Designing a minibinder for an ATP-grasp domain-containing protein from Planctomycetia

Target sequence: MRFTSFADPPRGYSSPGLEYIASGPSVAKWGNWHCGENKERFDDSMVTENASIVEPFISGEAIRVVVIGDSAWQIRLEGDDWLKSIHHDTASLIDLDSALVDDTRAVARGFGLEIAANDYIVDTNGVPHLLEVNHIPNVTRFPEIWEGYSTFVLDWLTADCG

Starting binder: MKLSREEQIKALAYALENMEDREVFKLFRKAFPELSREELLEILEEAVYVLENGDEEVLKRAFKEFLKKF

Predicted starting complex, target first:
């Protein structure tokens, strides 16, 4: 992904009905992959029904960094499900990592976003990998983040911007 | 306005992800000029929840119907 200073997973492309052979654990994504739909994890090979983007699966700690104006929050996502950004069992606020926060702000500026969230995997060697940039982070789950979000956008909701 | 509040919330939910942040709020302010700040904020909270838990195709259809009013 553009504007990040961290690793960006390489991508492959599958053809419908043909076996895609991967070099290791991978995730296939196709069509309109929203809310965990149209994704599948596989280890060695997969026959996809749809034209798919294939990325490596990265093991590690799932981290979401939310930036809203001058505020930021860091969320640890936990669970047994490999798609933790959507299907995590627990989510908790943790202390900010300045490197991740700085990267998130840089990415947001590059895309012209005042509100953004970056999903990272910090692998077992401590190396961060940026997986996704979201326009609307999961802001209703944490009262602290909802207060920041609602306060920040309230002037936009009521402003006469013509 | 012929859309129900539920359909308007679905349209806002789709717009939140698919339009620039400031443009979304301009659009919905124009669409709901009679609502108070508290009412707009309640709609926004519901829309964010619906976006986080909703079926994108349903939200997209609601947004297309919403745009027909403009």
């Amino acid at each position: 992904m553009r504007f990040t200073s961290f690793a960006d997973p390489p991508r492959g492309y599958s053809s419908p009905g043909l076996e895609y052979i991967a070099s290791g654990p991978s995730v296939a994504k196709w069509g309109n992959w929203h809310c965990g739909e149209n994704k599948e994890r596989f280890d060695d090979s997969m026959v996809t029904e749809n034209a798919s983007i294939v990325e490596p699966f990265i093991s590690g700690e799932a981290i979401r960094v939310v930036v809203i104006g001058d505020s930021a929050w860091q969320i640890r996502l936990e669970g047994d499900d490999w798609l933790k950004s959507i299907h995590h069992d627990t989510a908790s606020l943790i202390d900010l990592d300045s490197a991740l926060v700085d990267d998130t702000r840089a990415v947001a500026r590059g895309f012209g976003l005042e509100i953004a969230a970056n999903d990272y995997i910090v692998d077992t060697n401590g190396v961060p990998h940026l997986l996704e940039v979201n326009h609307i982070p999961n802001v209703t789950r944490f009262p602290e983040i909802w207060e920041g979000y609602s306060t920040f956008v309230l002037d936009w909701l009521t402003a006469d911007c013509g | 306005m012929k859309l129900s509040r539920e359909e308007q919330i679905k349209a806002l939910a789709y717009a939140l992800e698919n339009m620039e942040d400031r443009e979304v709020f301009k659009l919905f302010r124009k669409a709901f000029p009679e609502l108070s700040r508290e009412e707009l904020l309640e709609i926004l909270e519901e829309a964010v929840y619906v976006l986080e838990n909703g079926d994108e195709e349903v939200l997209k259809r609601a947004f297309k119907e919403f745009l027909k009013k403009f």

All structures and binding effects described here are computed predictions, not laboratory measurements.

1. Binder M19, in a loop, only grazes target H135. What is the likely effect of M19S on the starting design, our first reference? Prediction: likely a gain in binding. S19 brushes target L113 and H135, while binder E17 gains packing on target I136 and binder D21 leaves target W156. A small polar residue may let the loop settle differently. This variant becomes the reference.

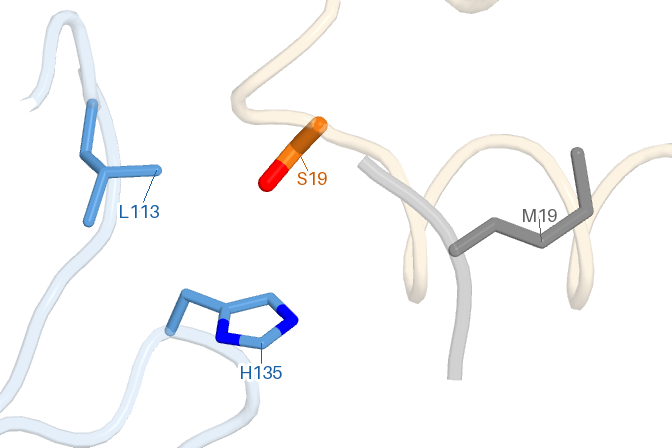
M19S beside target L113 and H135, with the old side chain gray, the new one orange and target residues blue. Throughout, dashed lines are the polar contacts of just the one model drawn; only those that persist from model to model count as bonds in the text.

2. Binder L44, in helix 3, lies against target W146, Y149, S150, V153 and L154. Is the L44M variant worse at binding than the reference? Prediction: yes, it is worse. Methionine loses target Y149, suggesting that branched leucine fits this largely hydrophobic helix face better than a flexible, unbranched chain. L44 stays.

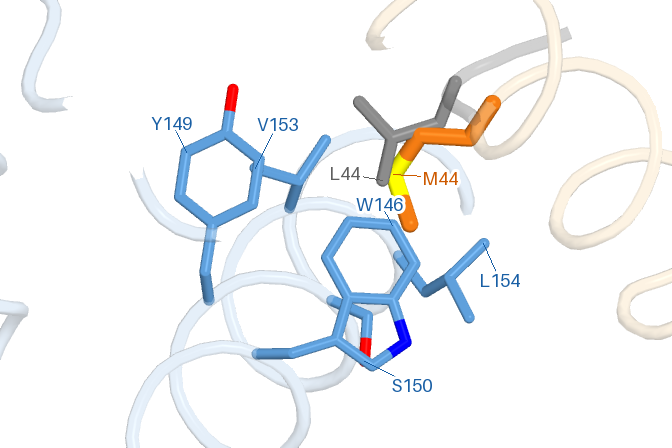
L44M among target W146, Y149, S150, V153 and L154.

3. Binder loop residue E20 lightly touches target F111, G112, L113 and H135. What is the expected effect of E20K on binding? Prediction: expected to have no real effect. Lysine rests on target L113, but that contact and the reversed charge apparently add little. The reference stands.

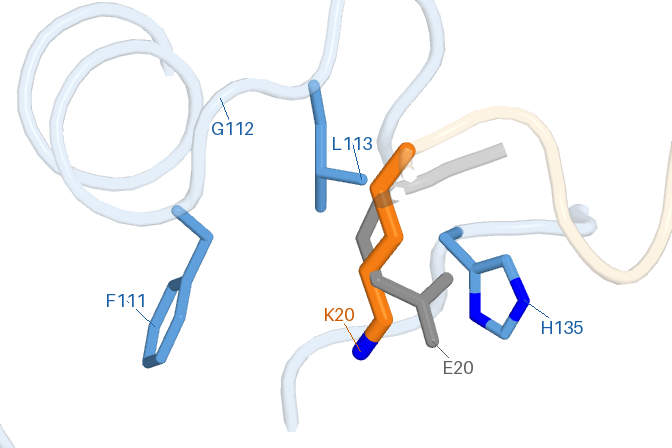
E20K near target F111, G112, L113 and H135.

4. L44F puts an aromatic ring where the binder's leucine meets the target helix from W146 to L154. Is this variant a weaker or stronger partner? Prediction: weaker, it appears. Phenylalanine keeps target Y149 but loses L154, so hydrophobicity alone seems insufficient without the matching shape. Leucine is retained.

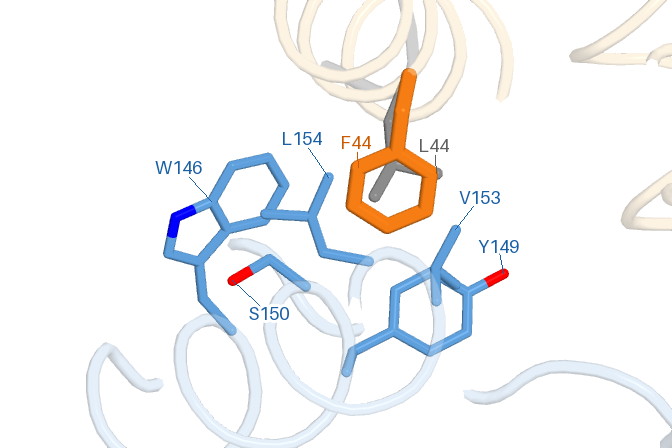
L44F with target W146, Y149, S150, V153 and L154.

5. Binder F25, in helix 2, packs against target W156, and binder R37, in helix 3, contacts target L154 and forms a salt bridge with D155. Does F25S+R37Y strengthen binding? Prediction: no, binding gets much weaker. The variant has no reliably modelled placement on the target. Losing the aromatic packing, the charge pair or both could be responsible. Neither change is kept.

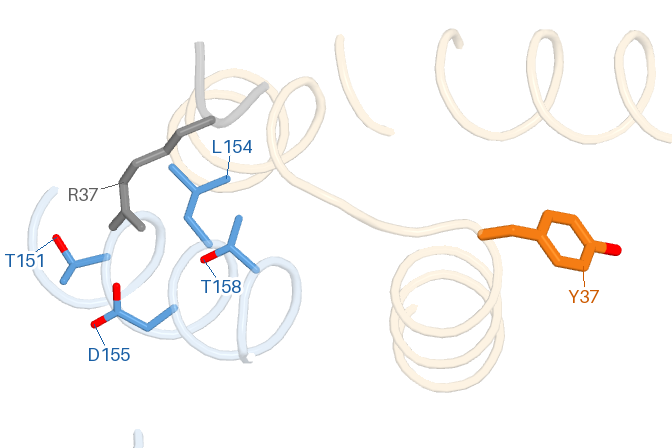
R37Y near target T151, L154, D155 and T158.

6. Binder L16, in helix 1, skims target H135, I136 and Y149. Binder R29, in helix 2, rests on target L157, and binder L44 sits against the target helix. Should L16I+R29A+L44Y keep, gain or lose binding? Prediction: likely to lose a great deal. No dependable complex emerges. Tyrosine is a suspect, since phenylalanine at 44 already scored poorly, but this round cannot apportion blame. All three are discarded.

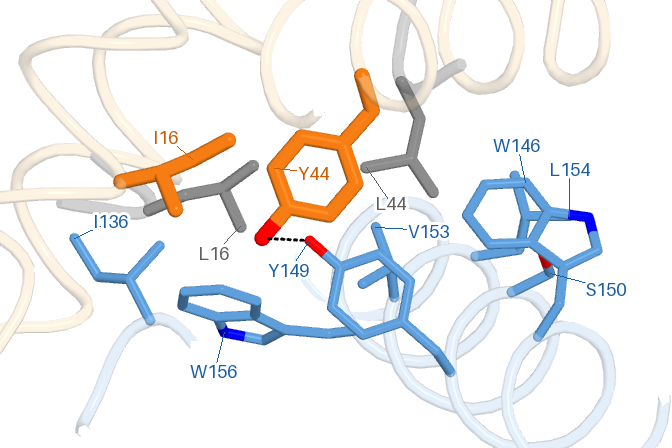
L44Y and L16I with target I136, W146, Y149, S150, V153, L154 and W156.

7. Binder E52, in helix 3, contacts target N138 and T140, hydrogen bonding to T140 and the V139 backbone. What is the likely effect of E52H? Prediction: likely a gain in binding. Histidine instead packs against target I136 and hydrogen bonds to the P137 backbone. Binder R29 gains a hydrogen bond to the target W156 backbone, while binder E17 leaves I136. A ring able both to pack and to donate a hydrogen bond may suit this target loop better than a carboxylate. E52H joins the reference.

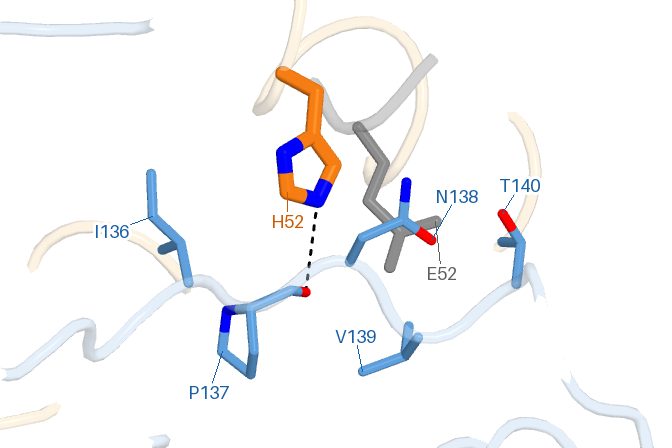
E52H beside target I136, P137, N138, V139 and T140.

8. Binder E17, in helix 1, hydrogen bonds through its backbone to target H135. Is the E17L variant worse at binding than the reference? Prediction: no, it is about equivalent. The backbone bond survives, as it need not depend on the side chain, and new packing on target I136 brings no evident benefit. E17 stays.

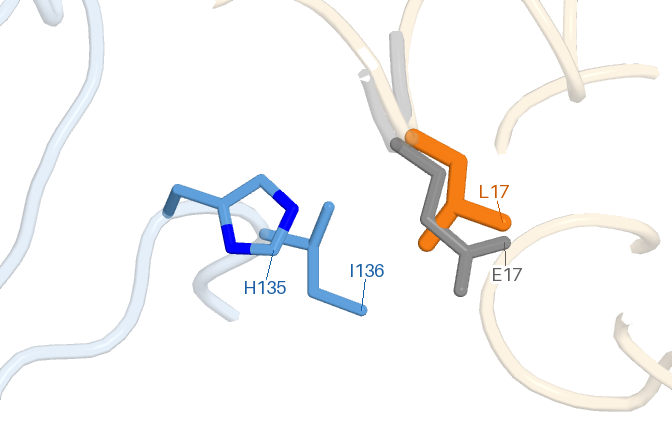
E17L with target H135 and I136.

9. Binder F28, in helix 2, packs against target L157, and binder L51, in helix 3, against target I136. How is F28M+L51M expected to affect binding? Prediction: expected to make little difference. M51 still covers I136, but M28 only brushes L157. Binder F32 now reaches L157 and binder L41 reaches target W146, perhaps compensating. The pair is not adopted.

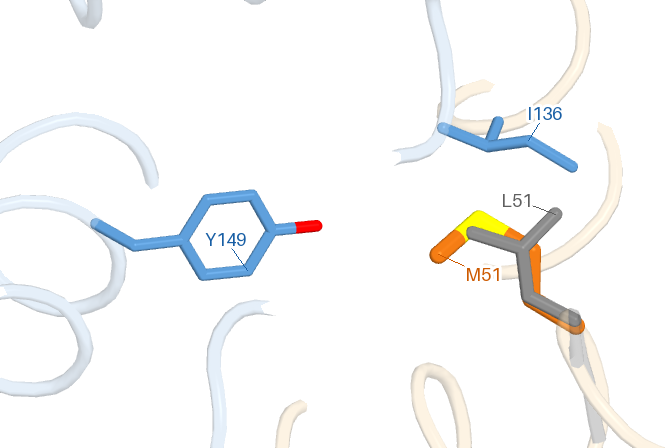
L51M near target I136 and Y149.

10. Binder L44 still contacts target W146, Y149, S150, V153 and L154. Does L44Y alone make a weaker or stronger partner? Prediction: far weaker, it appears. The binder can no longer be placed with confidence. A bulky ring with a polar hydroxyl probably fits poorly here, and this change could by itself account for round 6. The reference is unchanged.

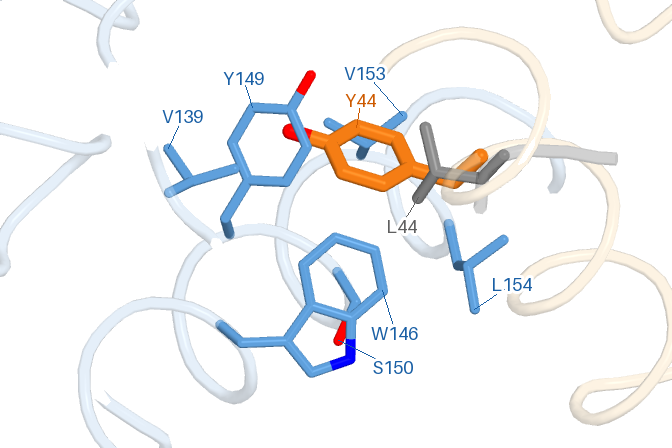
L44Y among target V139, W146, Y149, S150, V153 and L154.

11. Binder E17 makes its backbone bond to target H135, and binder F28 leans on target L157. Does E17I+F28M strengthen binding? Prediction: no, binding stays about the same. I17 preserves the bond, while M28 again has only a glancing contact with L157. Together with round 8, this suggests that side chain 17 matters little. Neither change is carried forward.

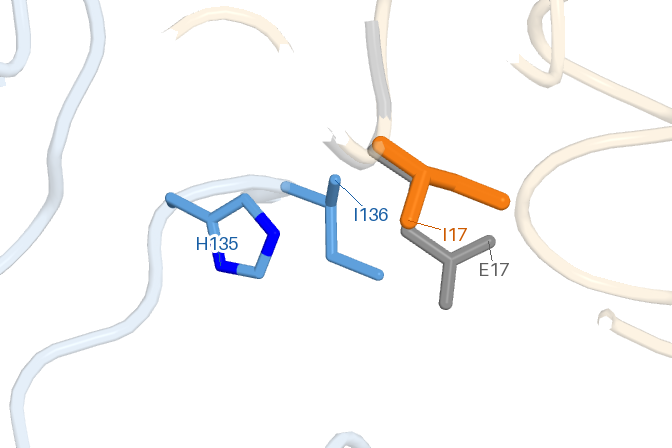
E17I with target H135 and I136.

12. Binder E20 grazes target F111, G112, L113 and H135. In helix 3, binder L40 skims target L154, L157 and T158, and binder E45 lies on target W146. Is E20Q+L40K+E45R expected to keep, gain or lose binding? Prediction: likely to gain binding. Q20 packs against target L113, I115 and W156 and hydrogen bonds to the backbone of E114, I115 and H135. An amide both donates and accepts hydrogen bonds, which may suit exposed backbone better than glutamate or lysine does. K40 bonds to the target L157 backbone, and R45 maintains the W146 contact. Binder R29 adds target T158, while binder L16, F28 and H52 lose packing on target V153, L157 and I136 respectively. No single change can be credited, and all three enter the reference.

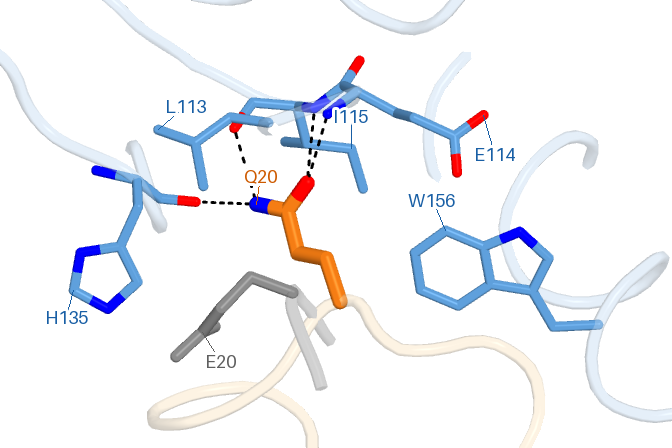
E20Q with target L113, E114, I115, H135 and W156.

13. Binder R29 hydrogen bonds to the target W156 backbone and lies along L157, T158 and A159. Binder L44 touches target W146, Y149, S150 and V153. What is the likely effect of R29D+L44A? Prediction: likely a large loss in binding. No trustworthy bound arrangement is found. Aspartate may be too short and may repel target D160, and alanine could leave a hydrophobic gap, but their effects cannot be separated. Both are dropped.

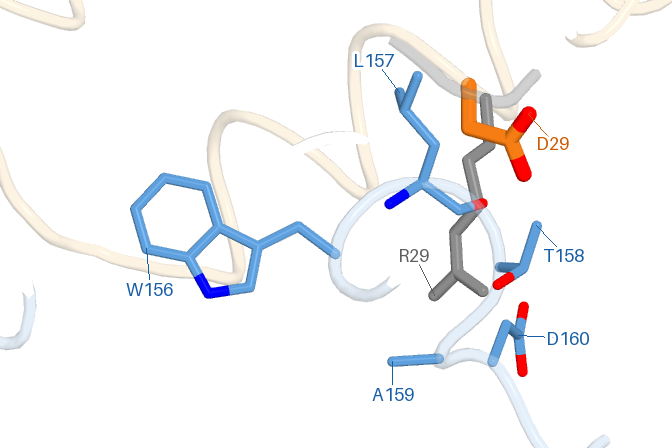
R29D near target W156, L157, T158, A159 and D160.

14. Binder Q20 holds the backbone of target E114, I115 and H135 and packs on L113, I115 and W156. Binder L41, in helix 3, touches target L154. Is Q20E+L41A worse at binding than the reference? Prediction: yes, far worse. E20 makes no lasting contact, and A41 only grazes target W146 and L154, although binder H52 gains packing on target I136 and N138. The result fits an important role for the amide, but shrinking residue 41 may also contribute. The reference holds.

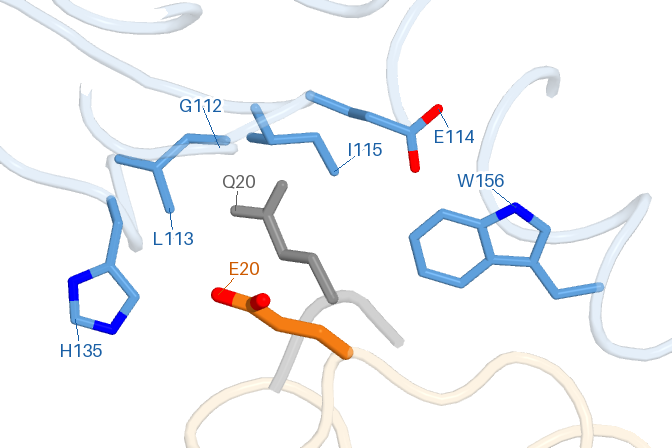
Q20E with target G112, L113, E114, I115, H135 and W156.

15. Binder F32, in a loop, has no persistent target contact, and binder L41 rests on target L154. What effect is F32M+L41Y expected to have? Prediction: expected to enhance binding. Y41 spans target W146, S150 and L154 and hydrogen bonds to W146, while M32 also stays out of steady contact. Binder K40 gains packing on target L157, and binder V48 loses target Y149. Tyrosine's reach and hydroxyl offer a plausible explanation, though its contribution is not isolated. The pair joins the reference.

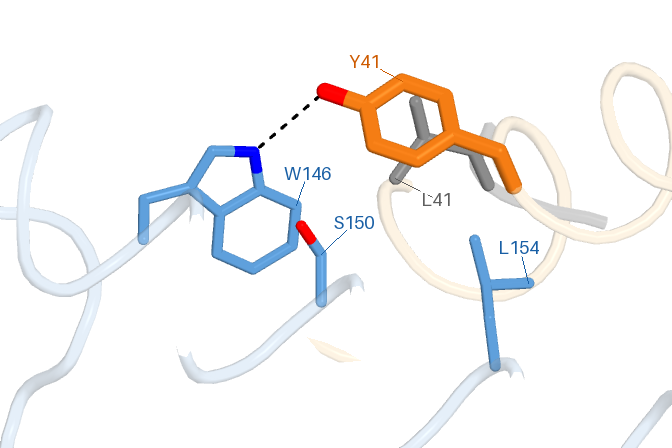
L41Y against target W146, S150 and L154.

16. Binder F28 now only brushes target L157. Is the F28M variant a weaker or stronger partner? Prediction: weaker, it appears. M28 touches L157 just as lightly. Binder Q20 loses target W156, while binder L16, E17 and M32 gain packing on target V153, I136 and L157 respectively. These contacts do not clearly explain the loss, and the same change was tolerated in the combinations of rounds 9 and 11. F28 stays.

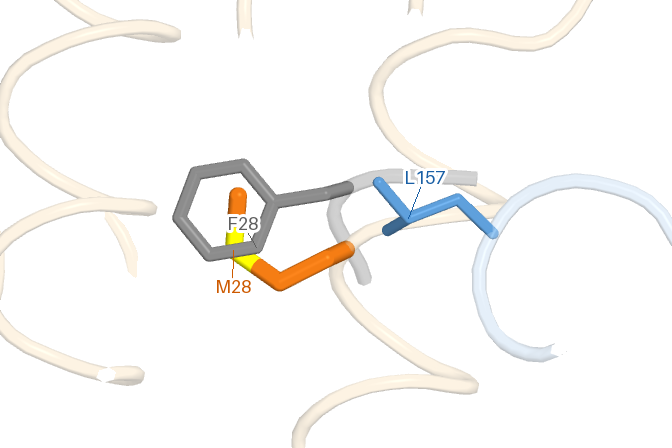
F28M beside target L157.

The best design overall comes from round 15 and carries M19S+E20Q+F32M+L40K+L41Y+E45R+E52H. It is predicted to bind far better than the start, with a confidently modelled interface.

Final binder: MKLSREEQIKALAYALENSQDREVFKLFRKAMPELSREEKYEILREAVYVLHNGDEEVLKRAFKEFLKKF

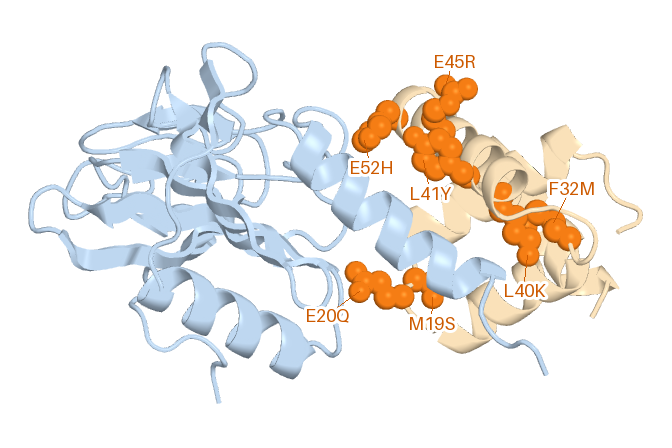
The final complex, with the target pale blue, the binder pale orange and side chains that differ from the start as orange spheres.

For this target, the predictions favor covering the helix from W146 to T158 with well-fitted side chains. Binder position 44 prefers leucine to methionine, phenylalanine and especially tyrosine. Tyrosine does appear in the favored design at binder 41, reaching target W146. Binder R45 and V48 also cover W146, binder F25 and L12 meet target L157, and binder L51 meets target I136.

Around that packing, the favored design uses long, positively charged side chains: binder R22, R29 and R37 pair with target E114, D160 and D155 respectively, and binder K40 bonds to the target L157 backbone. It places glutamine at binder 20 to engage the backbone of target E114, I115 and H135. The predictions also favor binder S19, H52 and F28, whereas a hydrophobic side chain at 17 adds little. They argue against combinations that shrink 25, 41 or 44, remove the arginine at 29 or 37, or restore glutamate at 20, though the individual costs of those changes remain unresolved.